The target is adenosine 5'-phosphosulfate reductase from bacteria, an enzyme of sulfate assimilation that reduces its activated sulfate substrate to sulfite. The binder is a minibinder, a single small chain of 71 residues built mostly from helices. All structures and all binding outcomes described here were computed, not measured.

Target sequence: MIRSLNLDKLNQEAHRWSSQDIIDHGIKRFGDRLSFASSFGLEDMVLLHMLKDYSIDIFYIDTGRLPIETYQLIEDAEKRYGNRFRSIHPEPDELSRYVAGYGINGFYQSVEARTACCHVRKVRPLARALDQQHAWFAGLRAEQSSYRSTLAFFEDDGYNRVRINPLKNWRWQDLWDYIDSHQVPFNRLHKQGYPSIGCQPCSRAISPGEDFRSGRWWWEKSRKKECGLHNHRRQEDAPE

Starting binder sequence: MIDFAKILRGDPFQNPVGMDFLMMLHRMLDADEGEQERMLQEFEEKYNLTEEEQAQMRRIAEDHVDFFFIN

Here is the predicted structure of the unmutated complex.
């Protein structure tokens, strides 16, 4: 599939397209082998609303550790759009082995333990959800970091699939304008200062002036600053 | 030949290259572009990756960082 597609040429053409034009192109080209991977962040709710009238596979990863606000939003979105999104869960045996080895909150103990947690709860489930697909939508935006300025509308994800980023050029205020204009439901944690929302233990609100990434896995940065010779070591003072 | 897509689908605890790769991906989430490039170059050198392996690894790593930066 991807070998027959010239992404550079497609991306050059896409600069003239609206987000809706990009969505339409993706659906026309990829048909039944196209999914939307939603984490129910602000970007994903905008994209979900844009996709409301299409017949497309919409899935989310239920890590088992999402905030209650995220579960409430999923339910609200299903009611609003009359759709049952496909839930993807960690493999039970893998999760049981993780907890047996590291404990129920083992991800605080080390970068290795947290990496294993994310792999079991997020990375493998995502790979499984997309295994049969040729393309997928994601709510990614270039504005979020300097290296995301190279984000393209259509990207090779390294699995012989195309990731499609219809909101690439959207700014944060554009998202809120759309949300307000269309009365789109959103995660109320965003109004409490959460810059991104993953698992509940691994996400927090940040203060004005804090780095965007300070709201995620913040306890690991304390260990990094503490010892320059050891970028990974268990930190007894990790937030819990 | 190392297949990084297969590593991400599989159990990394039975593959030492897999665990190294996952830890690098995590560190890249907090790294600037220059640090990310150094991490990728170090990984390529450590495992003597072929050009094809390097290309796959870099596309997967970029996708991983893009998606999991906010998710």
């Amino acid at each position: 599939m991807i070998r027959s597609l010239n992404l550079d040429k497609l991306n050059q053409e896409a600069h003239r397209w609206s987000s809706q034009d990009i969505i339409d192109h993706g659906i026309k080209r990829f048909g039944d082998r196209l999914s939307f991977a939603s984490s129910f962040g602000l970007e994903d709710m905008v994209l979900l609303h844009m996709l409301k009238d299409y017949s497309i596979d919409i899935f989310y990863i239920d890590t088992g550790r999402l905030p209650i606000e995220t579960y409430q939003l999923i339910e609200d979105a299903e009611k609003r759009y009359g759709n049952r999104f496909r839930s993807i869960h960690p493999e039970p045996d893998e999760l049981s082995r993780y907890v047996a080895g590291y404990g129920i909150n083992g991800f605080y103990q080390s970068v290795e333990a947290r990496t294993a947690c994310c792999h079991v709860r997020k990375v493998r489930p995502l790979a499984r959800a997309l295994d049969q697909q040729h393309a997928w939508f994601a709510g990614l935006r270039a504005e979020q970091s300097s290296y995301r300025s190279t984000l393209a509308f259509f990207e090779d994800d390294g699995y012989n699939r195309v990731r499609i980023n219809p909101l690439k050029n959207w700014r944060w205020q554009d998202l809120w304008d759309y949300i307000d204009s269309h009365q789109v439901p959103f995660n109320r944690l965003h109004k409490q200062g959460y810059p991104s929302i993953g698992c509940q233990p691994c996400s927090r609100a940040i203060s004005p002036g804090e780095d965007f990434r300070s709201g995620r896995w913040w306890w690991e940065k304390s260990r990094k600053k503490e010892c320059g010779l050891h970028n990974h070591r268990r930190q007894e003072d990790a937030p819990e | 030949m190392i297949d990084f897509a297969k590593i991400l689908r599989g159990d990394p605890f039975q593959n030492p290259v897999g665990m190294d790769f996952l830890m690098m991906l995590h560190r890249m989430l907090d790294a600037d572009e220059g640090e990310q490039e150094r991490m990728l170059q170090e990984f390529e050198e450590k495992y003597n990756l072929t050009e094809e392996e390097q290309a796959q690894m870099r596309r997967i790593a970029e996708d991983h960082v893009d998606f999991f930066f906010i998710n």

The site on the target is mixed in both shape and chemistry. Helices supply Val111, Glu112, Arg114, Thr115, His119, Lys122 and Val123, with Leu126 and Ala127 further along. Strands and loops add the acidic run Glu155, Asp156 and Asp157, followed by Gly158 and Tyr159. Basic residues are scattered throughout: Arg148, Arg163, Arg213, Lys221 and Lys224. Greasy or aromatic surface is offered by Trp136, Leu140, Phe212 and Trp217.

The starting binder met this surface mainly with three of its helices. The first, with the loop after it, lay near the target's His119, Val123 and Tyr159. The second faced Glu112, Arg114 and Trp217. The fourth, running to the end of the chain, placed a row of side chains from Arg59 to Asn71 along the target's strands and loops. The third helix touched only the edge, through Glu33.

The first round tested R59L. In the starting binder, Arg59 sat on the fourth helix, packed against the target's Asp156 and Gly158 and formed a salt bridge with Asp156. The swap removed that charge. It was predicted to boost binding, so Leu59 entered the parent sequence. The new leucine still packed against Asp156 and Gly158, but the salt bridge was gone. The listed contacts therefore do not explain the gain; one possibility is that an uncharged side chain paid less to give up water here.

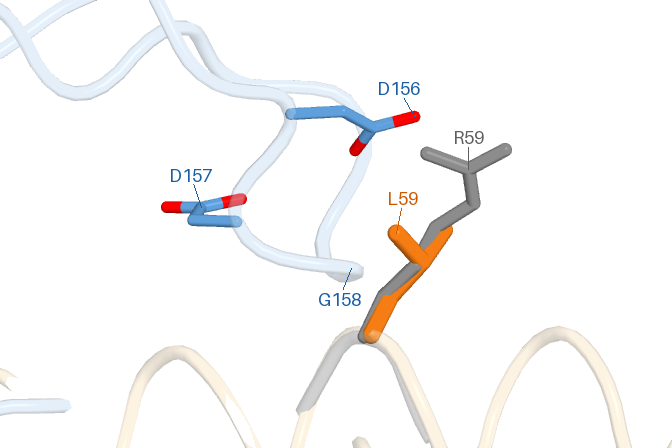
R59L in close-up, with the old side chain in gray, the new one in orange and the target's Asp156, Asp157 and Gly158 in blue. Throughout, dashed lines are the polar contacts of just the one model drawn; some don't hold up in repeat predictions, and the text doesn't count them.

The next round combined R9Y/D66E/N71Y. The binder's Arg9 formed a salt bridge with the target's Asp131, and its backbone hydrogen-bonded to Arg124. Asp66 formed salt bridges with Arg148 and Arg163. Asn71, at the chain's end, hydrogen-bonded to Ser39 and packed on it, while its backbone reached Lys122. The triple swap was strongly disfavored by the calculation, and the parent sequence stood. The model could not place this variant dependably against the target, so no new contacts can be described, and the loss cannot be assigned to any one of the three changes.

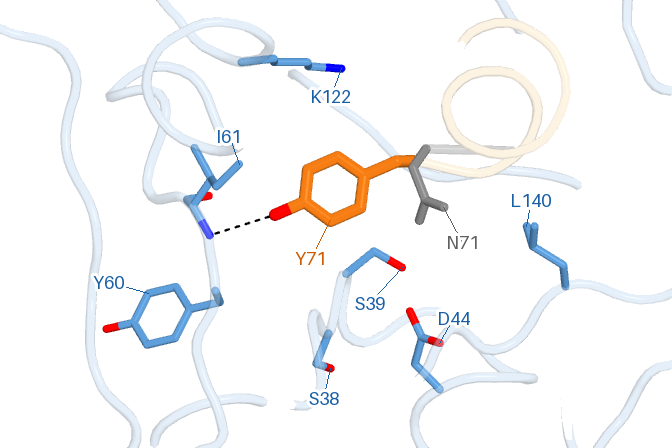
N71Y in close-up, with the target's Ser38, Ser39, Asp44, Tyr60, Ile61, Lys122 and Leu140.

Position 71 was then changed alone, by N71H, which replaced the same asparagine with a larger, aromatic, still polar side chain. Predicted binding was weaker, and Asn71 stayed. His71 kept the hydrogen bond to Ser39 and gained a backbone hydrogen bond to Arg216. Elsewhere, however, the binder's Asp30 lost its salt bridges with Arg213 and Lys221, which may be where the cost arose.

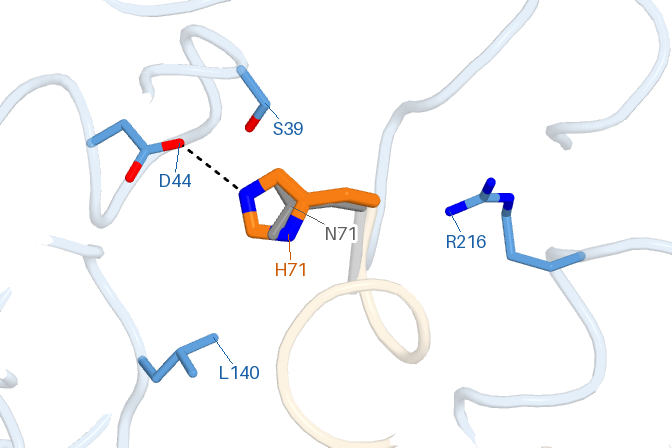
N71H in close-up, with the target's Ser39, Asp44, Leu140 and Arg216.

The following round made D30Y/I60T/V65S. Asp30, on the second helix, bridged to the target's Arg213 and Lys221. Ile60, on the fourth, packed on Gly158 and Tyr159. Val65 offered Arg148 a hydrogen bond from its backbone. The combination was expected to reduce affinity greatly, and it was dropped. Again the model gave no trustworthy placement. The swaps removed a negative charge and made two greasy side chains polar, but their separate effects cannot be told apart.

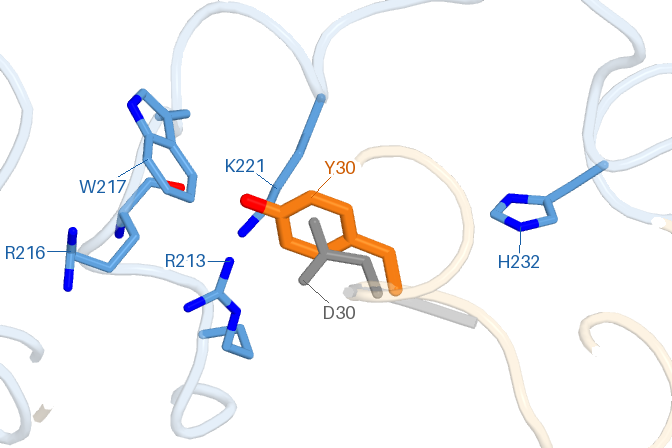
D30Y in close-up, laid onto the earlier design's pose, with the target's Arg213, Arg216, Trp217, Lys221 and His232.

A single change, I60Y, came next. It put a bulky aromatic ring where Ile60 had packed against the target's Gly158 and Tyr159. The result was far inferior by the score, and the isoleucine was kept. The variant had no reliable predicted pose, so its contacts are unknown. The likeliest reason is size: tyrosine is much larger than isoleucine, and there may be no room for it beside Tyr159.

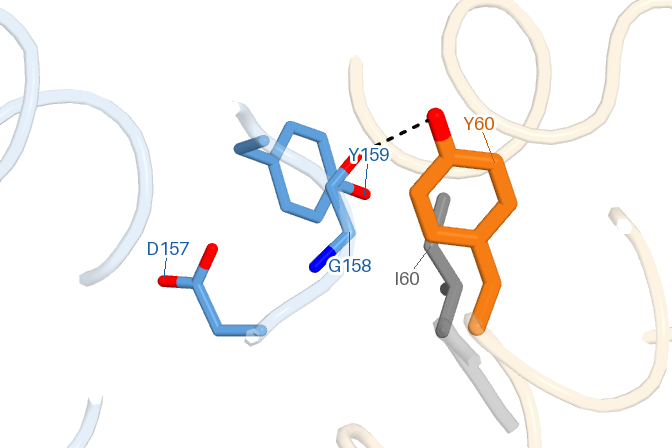
I60Y in close-up, with the target's Asp157, Gly158 and Tyr159.

Another round joined A5V/G10S/D30M. Ala5, on the first helix, packed on the target's Tyr159. Gly10, in the loop that follows, hydrogen-bonded through its backbone to His119 and Arg124. Asp30 held its salt bridges with Arg213 and Lys221. Predicted binding was essentially unchanged, and the parent sequence was retained. Val5 still packed on Tyr159, and Ser10 kept only the link to Arg124. Met30 exchanged the salt bridges for packing on Trp217. That greasy contact may have offset the lost charge pairing, though the three changes were not separated.

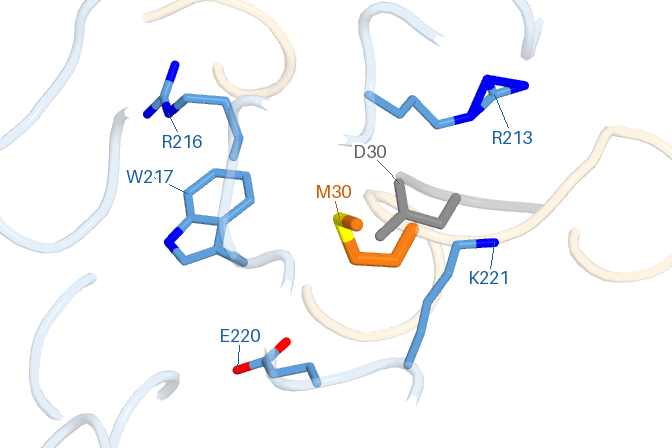
D30M in close-up, with the target's Arg213, Arg216, Trp217, Glu220 and Lys221.

R27V addressed a second-helix residue with no lasting contact with the target. The calculation neither favored nor disfavored it to any real degree, and Arg27 remained. Val27 made no lasting contact either. Small shifts appeared elsewhere, including the loss of a backbone hydrogen bond from the binder's Asp66 to Arg148. A flat result is what one would expect where the side chain does not meet the target.

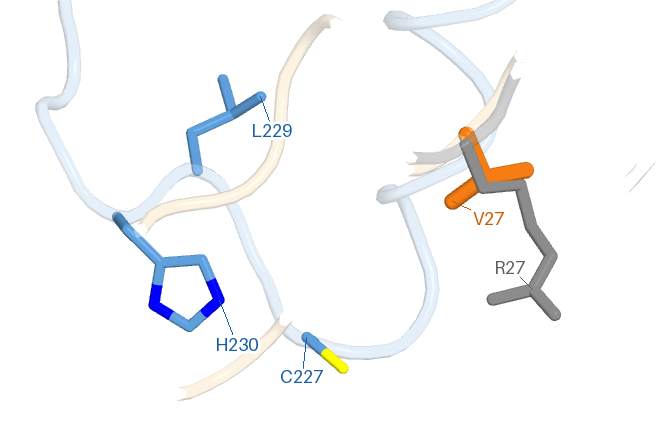
R27V in close-up, with the target's Cys227, Leu229 and His230.

The next set was G10M/H26Y/D32M. Gly10 used its backbone to reach His119 and Arg124. His26, on the second helix, hydrogen-bonded to the target's Arg114 and Glu220 and packed on Arg114 and Trp217. Asp32, in a loop, only brushed Tyr147. The trio was predicted to diminish binding, and none of it was carried forward. Met10 preserved the backbone bonds, and Met32 gained packing on Tyr147 and His230. Tyr26 packed on Arg114, Thr115 and Cys118 but lost both hydrogen bonds. That loss of polar contact may have contributed, although the other two swaps could also have done so.

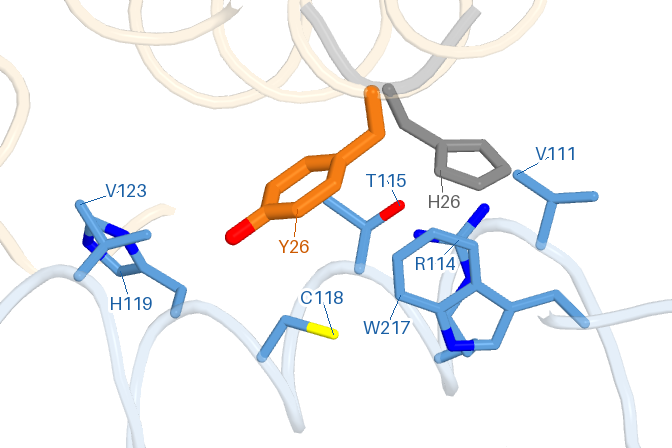
H26Y in close-up, with the target's Val111, Arg114, Thr115, Cys118, His119, Val123 and Trp217.

Position 71 returned with N71T, which shortened the side chain that hydrogen-bonded to the target's Ser39. Predicted binding was much weaker, and asparagine held its place. Thr71 still packed on Ser39, and its backbone reached Lys122 and Arg216, but the side-chain hydrogen bond to Ser39 was absent. Salt bridges from the binder's Arg9 to Asp131 and from Asp30 to Lys221 also disappeared. Losing polar contacts at several points probably explains part of the drop.

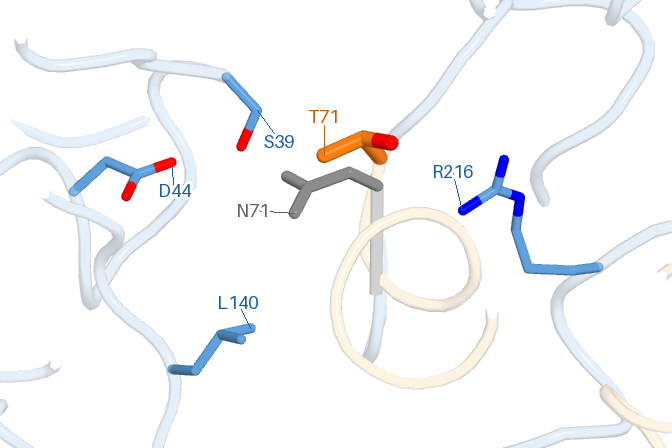
N71T in close-up, with the target's Ser39, Asp44, Leu140 and Arg216.

V65Y enlarged a fourth-helix residue whose only listed contact was a backbone hydrogen bond to the target's Arg148. The swap was strongly disfavored by the calculation, leaving Val65 in place. Tyr65 made a new hydrogen bond to Ser145, but the backbone bond to Arg148 was lost, as was a similar one from the neighboring Asp66. The bulk of the ring may have disturbed this stretch of helix, at a price one new hydrogen bond did not repay.

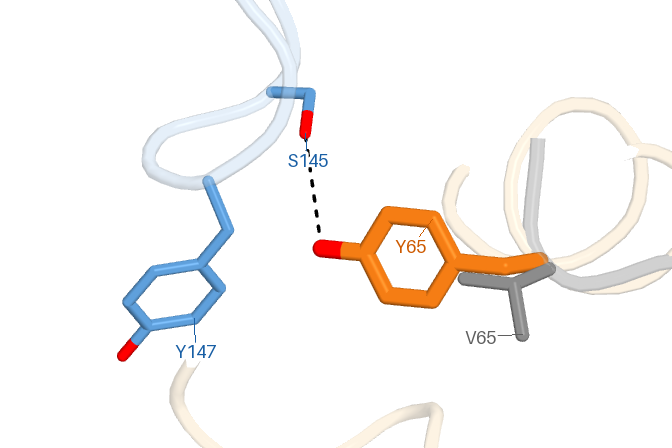
V65Y in close-up, with the target's Ser145 and Tyr147.

D63F exchanged an acid for an aromatic ring. Asp63, on the fourth helix, formed a salt bridge with the target's Arg163, although it also lay close to the like-charged Asp157. The variant was far inferior by the score, and Asp63 was retained. Phe63 packed on Leu126, Trp136, Asp157 and Tyr159, a generous greasy surface. Even so, the salt bridge to Arg163 was gone, and the binder's Arg9 and Asp30 lost salt bridges too. Packing apparently did not make up for the missing charge pairs.

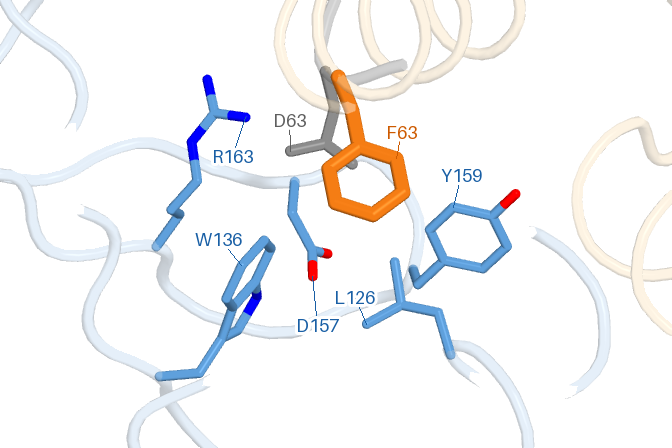
D63F in close-up, with the target's Leu126, Trp136, Asp157, Tyr159 and Arg163.

I60M was a milder change at a position already seen, trading the isoleucine beside the target's Gly158 and Tyr159 for another greasy side chain. It was nevertheless expected to reduce affinity sharply, and Ile60 stayed. Met60 packed on the same two residues, so its own contacts do not explain the fall. Other changes pointed both ways: the binder's Glu62 gained a salt bridge with Arg148, while Arg9 lost its bridge to Asp131.

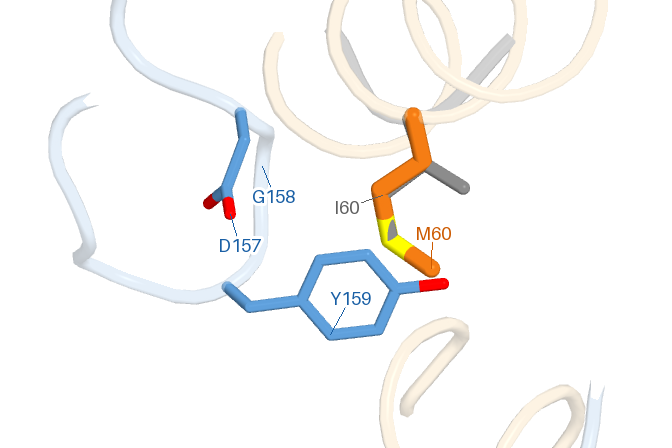
I60M in close-up, with the target's Asp157, Gly158 and Tyr159.

Attention moved to Phe69, near the end of the fourth helix, with F69Q. The phenylalanine packed on the target's Gln144, Ser145, Arg148, Phe212 and Arg213, and its backbone hydrogen-bonded to Arg213. For all that contact, the swap left predicted binding about where it was, and the parent sequence did not change. Gln69 packed only on Phe212 and Arg213. The ring's broad contact seems to have been worth less than it looked, perhaps because much of this surface is polar.

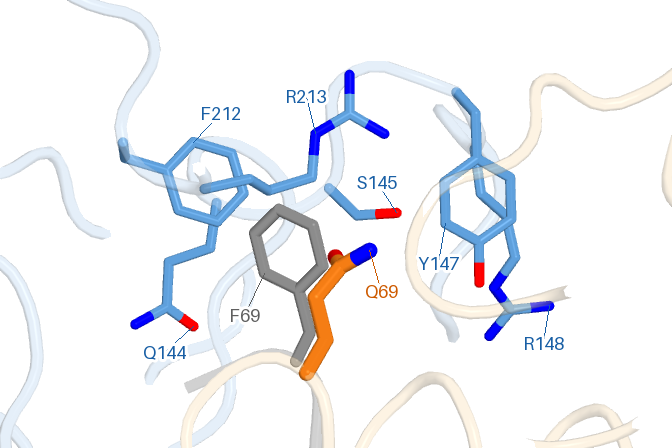
F69Q in close-up, with the target's Gln144, Ser145, Tyr147, Arg148, Phe212 and Arg213.

L8N/E42H/F67E changed three helices at once. Leu8 packed on the target's Val123, and its backbone hydrogen-bonded to His119. Glu42 had no lasting contact. Phe67 was packed among Ala37, Leu126, Trp136 and Ala138. Predicted binding was far weaker, and all three changes were discarded. No dependable pose emerged. Placing a charged glutamate in Phe67's greasy surroundings is a plausible cause, but L8N also removed a greasy side chain, and the round does not separate them.

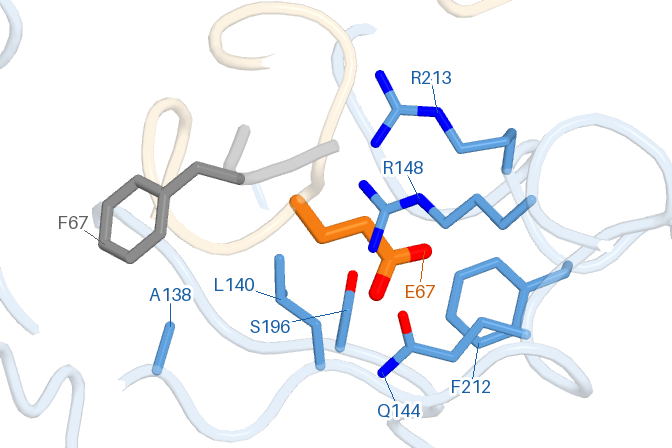
F67E in close-up, laid onto the earlier design's pose, with the target's Ala138, Leu140, Gln144, Arg148, Ser196, Phe212 and Arg213.

F69I put a smaller, non-aromatic side chain where Phe69 had spread over Gln144, Ser145, Arg148, Phe212 and Arg213. This version was superior by the score, and Ile69 joined Leu59 in the parent sequence. Ile69 packed on the target's Leu140, Gln144 and Ser145, and its backbone hydrogen-bonded to Ser196. The binder's Glu33 also gained a hydrogen bond to the backbone of Ser149. The smaller side chain may simply have let the surrounding contacts settle better.

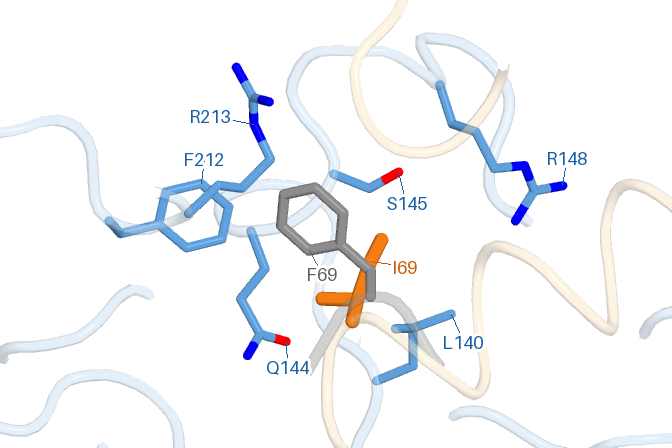
F69I in close-up, with the target's Leu140, Gln144, Ser145, Arg148, Phe212 and Arg213.

Building on that, a round made L8M/F68M/N71H. In the new parent, Leu8 kept a backbone hydrogen bond to the target's His119. Phe68 packed on Cys118, Lys122, Val123 and Trp217. Asn71 reached Lys122 and Arg216 through its backbone. The trio was favored by the calculation, and all three residues were carried forward. Met8 packed on Val123 and Tyr159, Met68 kept Cys118, Lys122 and Trp217, and His71 packed on Ser38 and Ser39 while retaining its backbone bonds. Added packing by Met8 and His71 may have helped. N71H alone had scored worse when Phe69 was present, so its value seems to depend on its surroundings.

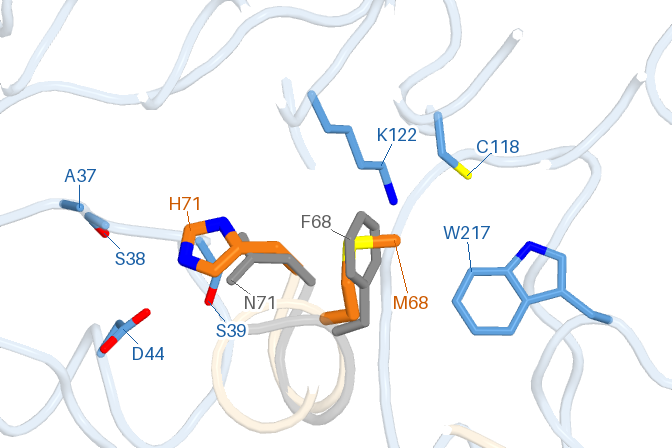
N71H and F68M in close-up, with the target's Ala37, Ser38, Ser39, Asp44, Cys118, Lys122 and Trp217.

H26D placed a negative charge on the second helix, where His26 packed on the target's Val111 and Arg114 and hydrogen-bonded to Arg114 and Glu220. Predicted affinity barely moved, and histidine was kept. Asp26 formed salt bridges with Arg114 and Lys224 but sat close to the like-charged Glu220. That attraction and repulsion may roughly have cancelled.

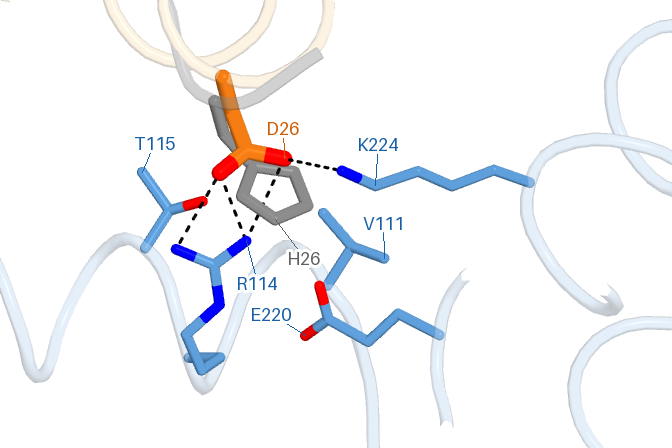
H26D in close-up, with the target's Val111, Arg114, Thr115, Glu220 and Lys224.

R9E/L22S/M23E then altered the first two helices. Arg9 packed on the target's Ala127 and hydrogen-bonded through its backbone to Arg124. Leu22 packed on His119, and Met23 on Val111, Glu112 and Thr115. The score was again about level, and the parent sequence was left as it stood. Glu9 only grazed Arg124, Ala127 and Tyr159, while Ser22 and Glu23 made no lasting contact. The binder's Glu33 gained a hydrogen bond to Ser149, but the contacts do not clearly explain why so much lost packing cost so little.

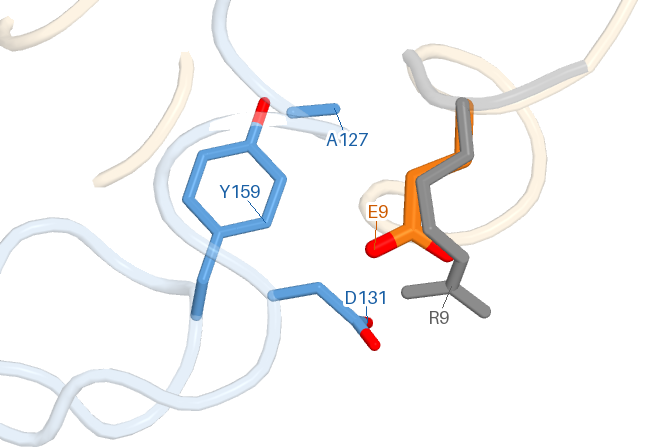
R9E in close-up, with the target's Ala127, Asp131 and Tyr159.

The best design overall was therefore the parent sequence after L8M/F68M/N71H, which also carried R59L and F69I. Its predicted binding was far stronger than that of the starting binder, and its modelled interface was confident.

Final binder sequence: MIDFAKIMRGDPFQNPVGMDFLMMLHRMLDADEGEQERMLQEFEEKYNLTEEEQAQMRLIAEDHVDFMIIH

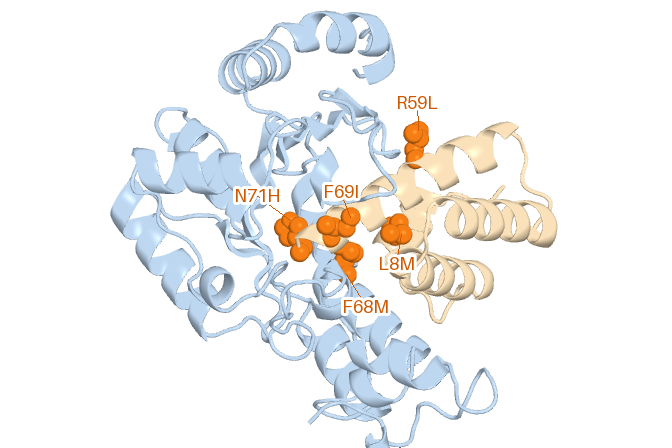
The whole final complex, with the target in pale blue, the binder in pale orange and the side chains that differ from the start as orange spheres.

Taken together, the predictions favor a binder that invests most in its fourth helix. Position 60 wants isoleucine beside the target's Gly158 and Tyr159: tyrosine and methionine each cost a great deal alone, and threonine failed in company. Position 63 wants an acid to pair with Arg163, since phenylalanine lost heavily despite good packing. Position 65 favors valine over tyrosine. Position 59 prefers leucine to arginine, even next to an acid. At position 69, isoleucine beat phenylalanine, while glutamine merely matched it.

Other lessons are less certain because edits came together. Greasy residues at 8, 67 and 68 fit the predictions, with methionine accepted at 8 and 68, and Asp66 appears useful facing Arg148 and Arg163. Position 71 depends on context: asparagine outperformed histidine and threonine beside Phe69, yet histidine belonged to the winning set once Ile69 was present.

The second helix looks more forgiving. Position 26 accepted histidine or aspartate near Arg114, position 27 tolerated valine, and changes at 22, 23 and 30 could be absorbed in some combinations. What the predictions advise against is bulk at 60 or 65, giving up the acid at 63, and assuming that a larger contact surface, or one more hydrogen bond, must mean stronger binding.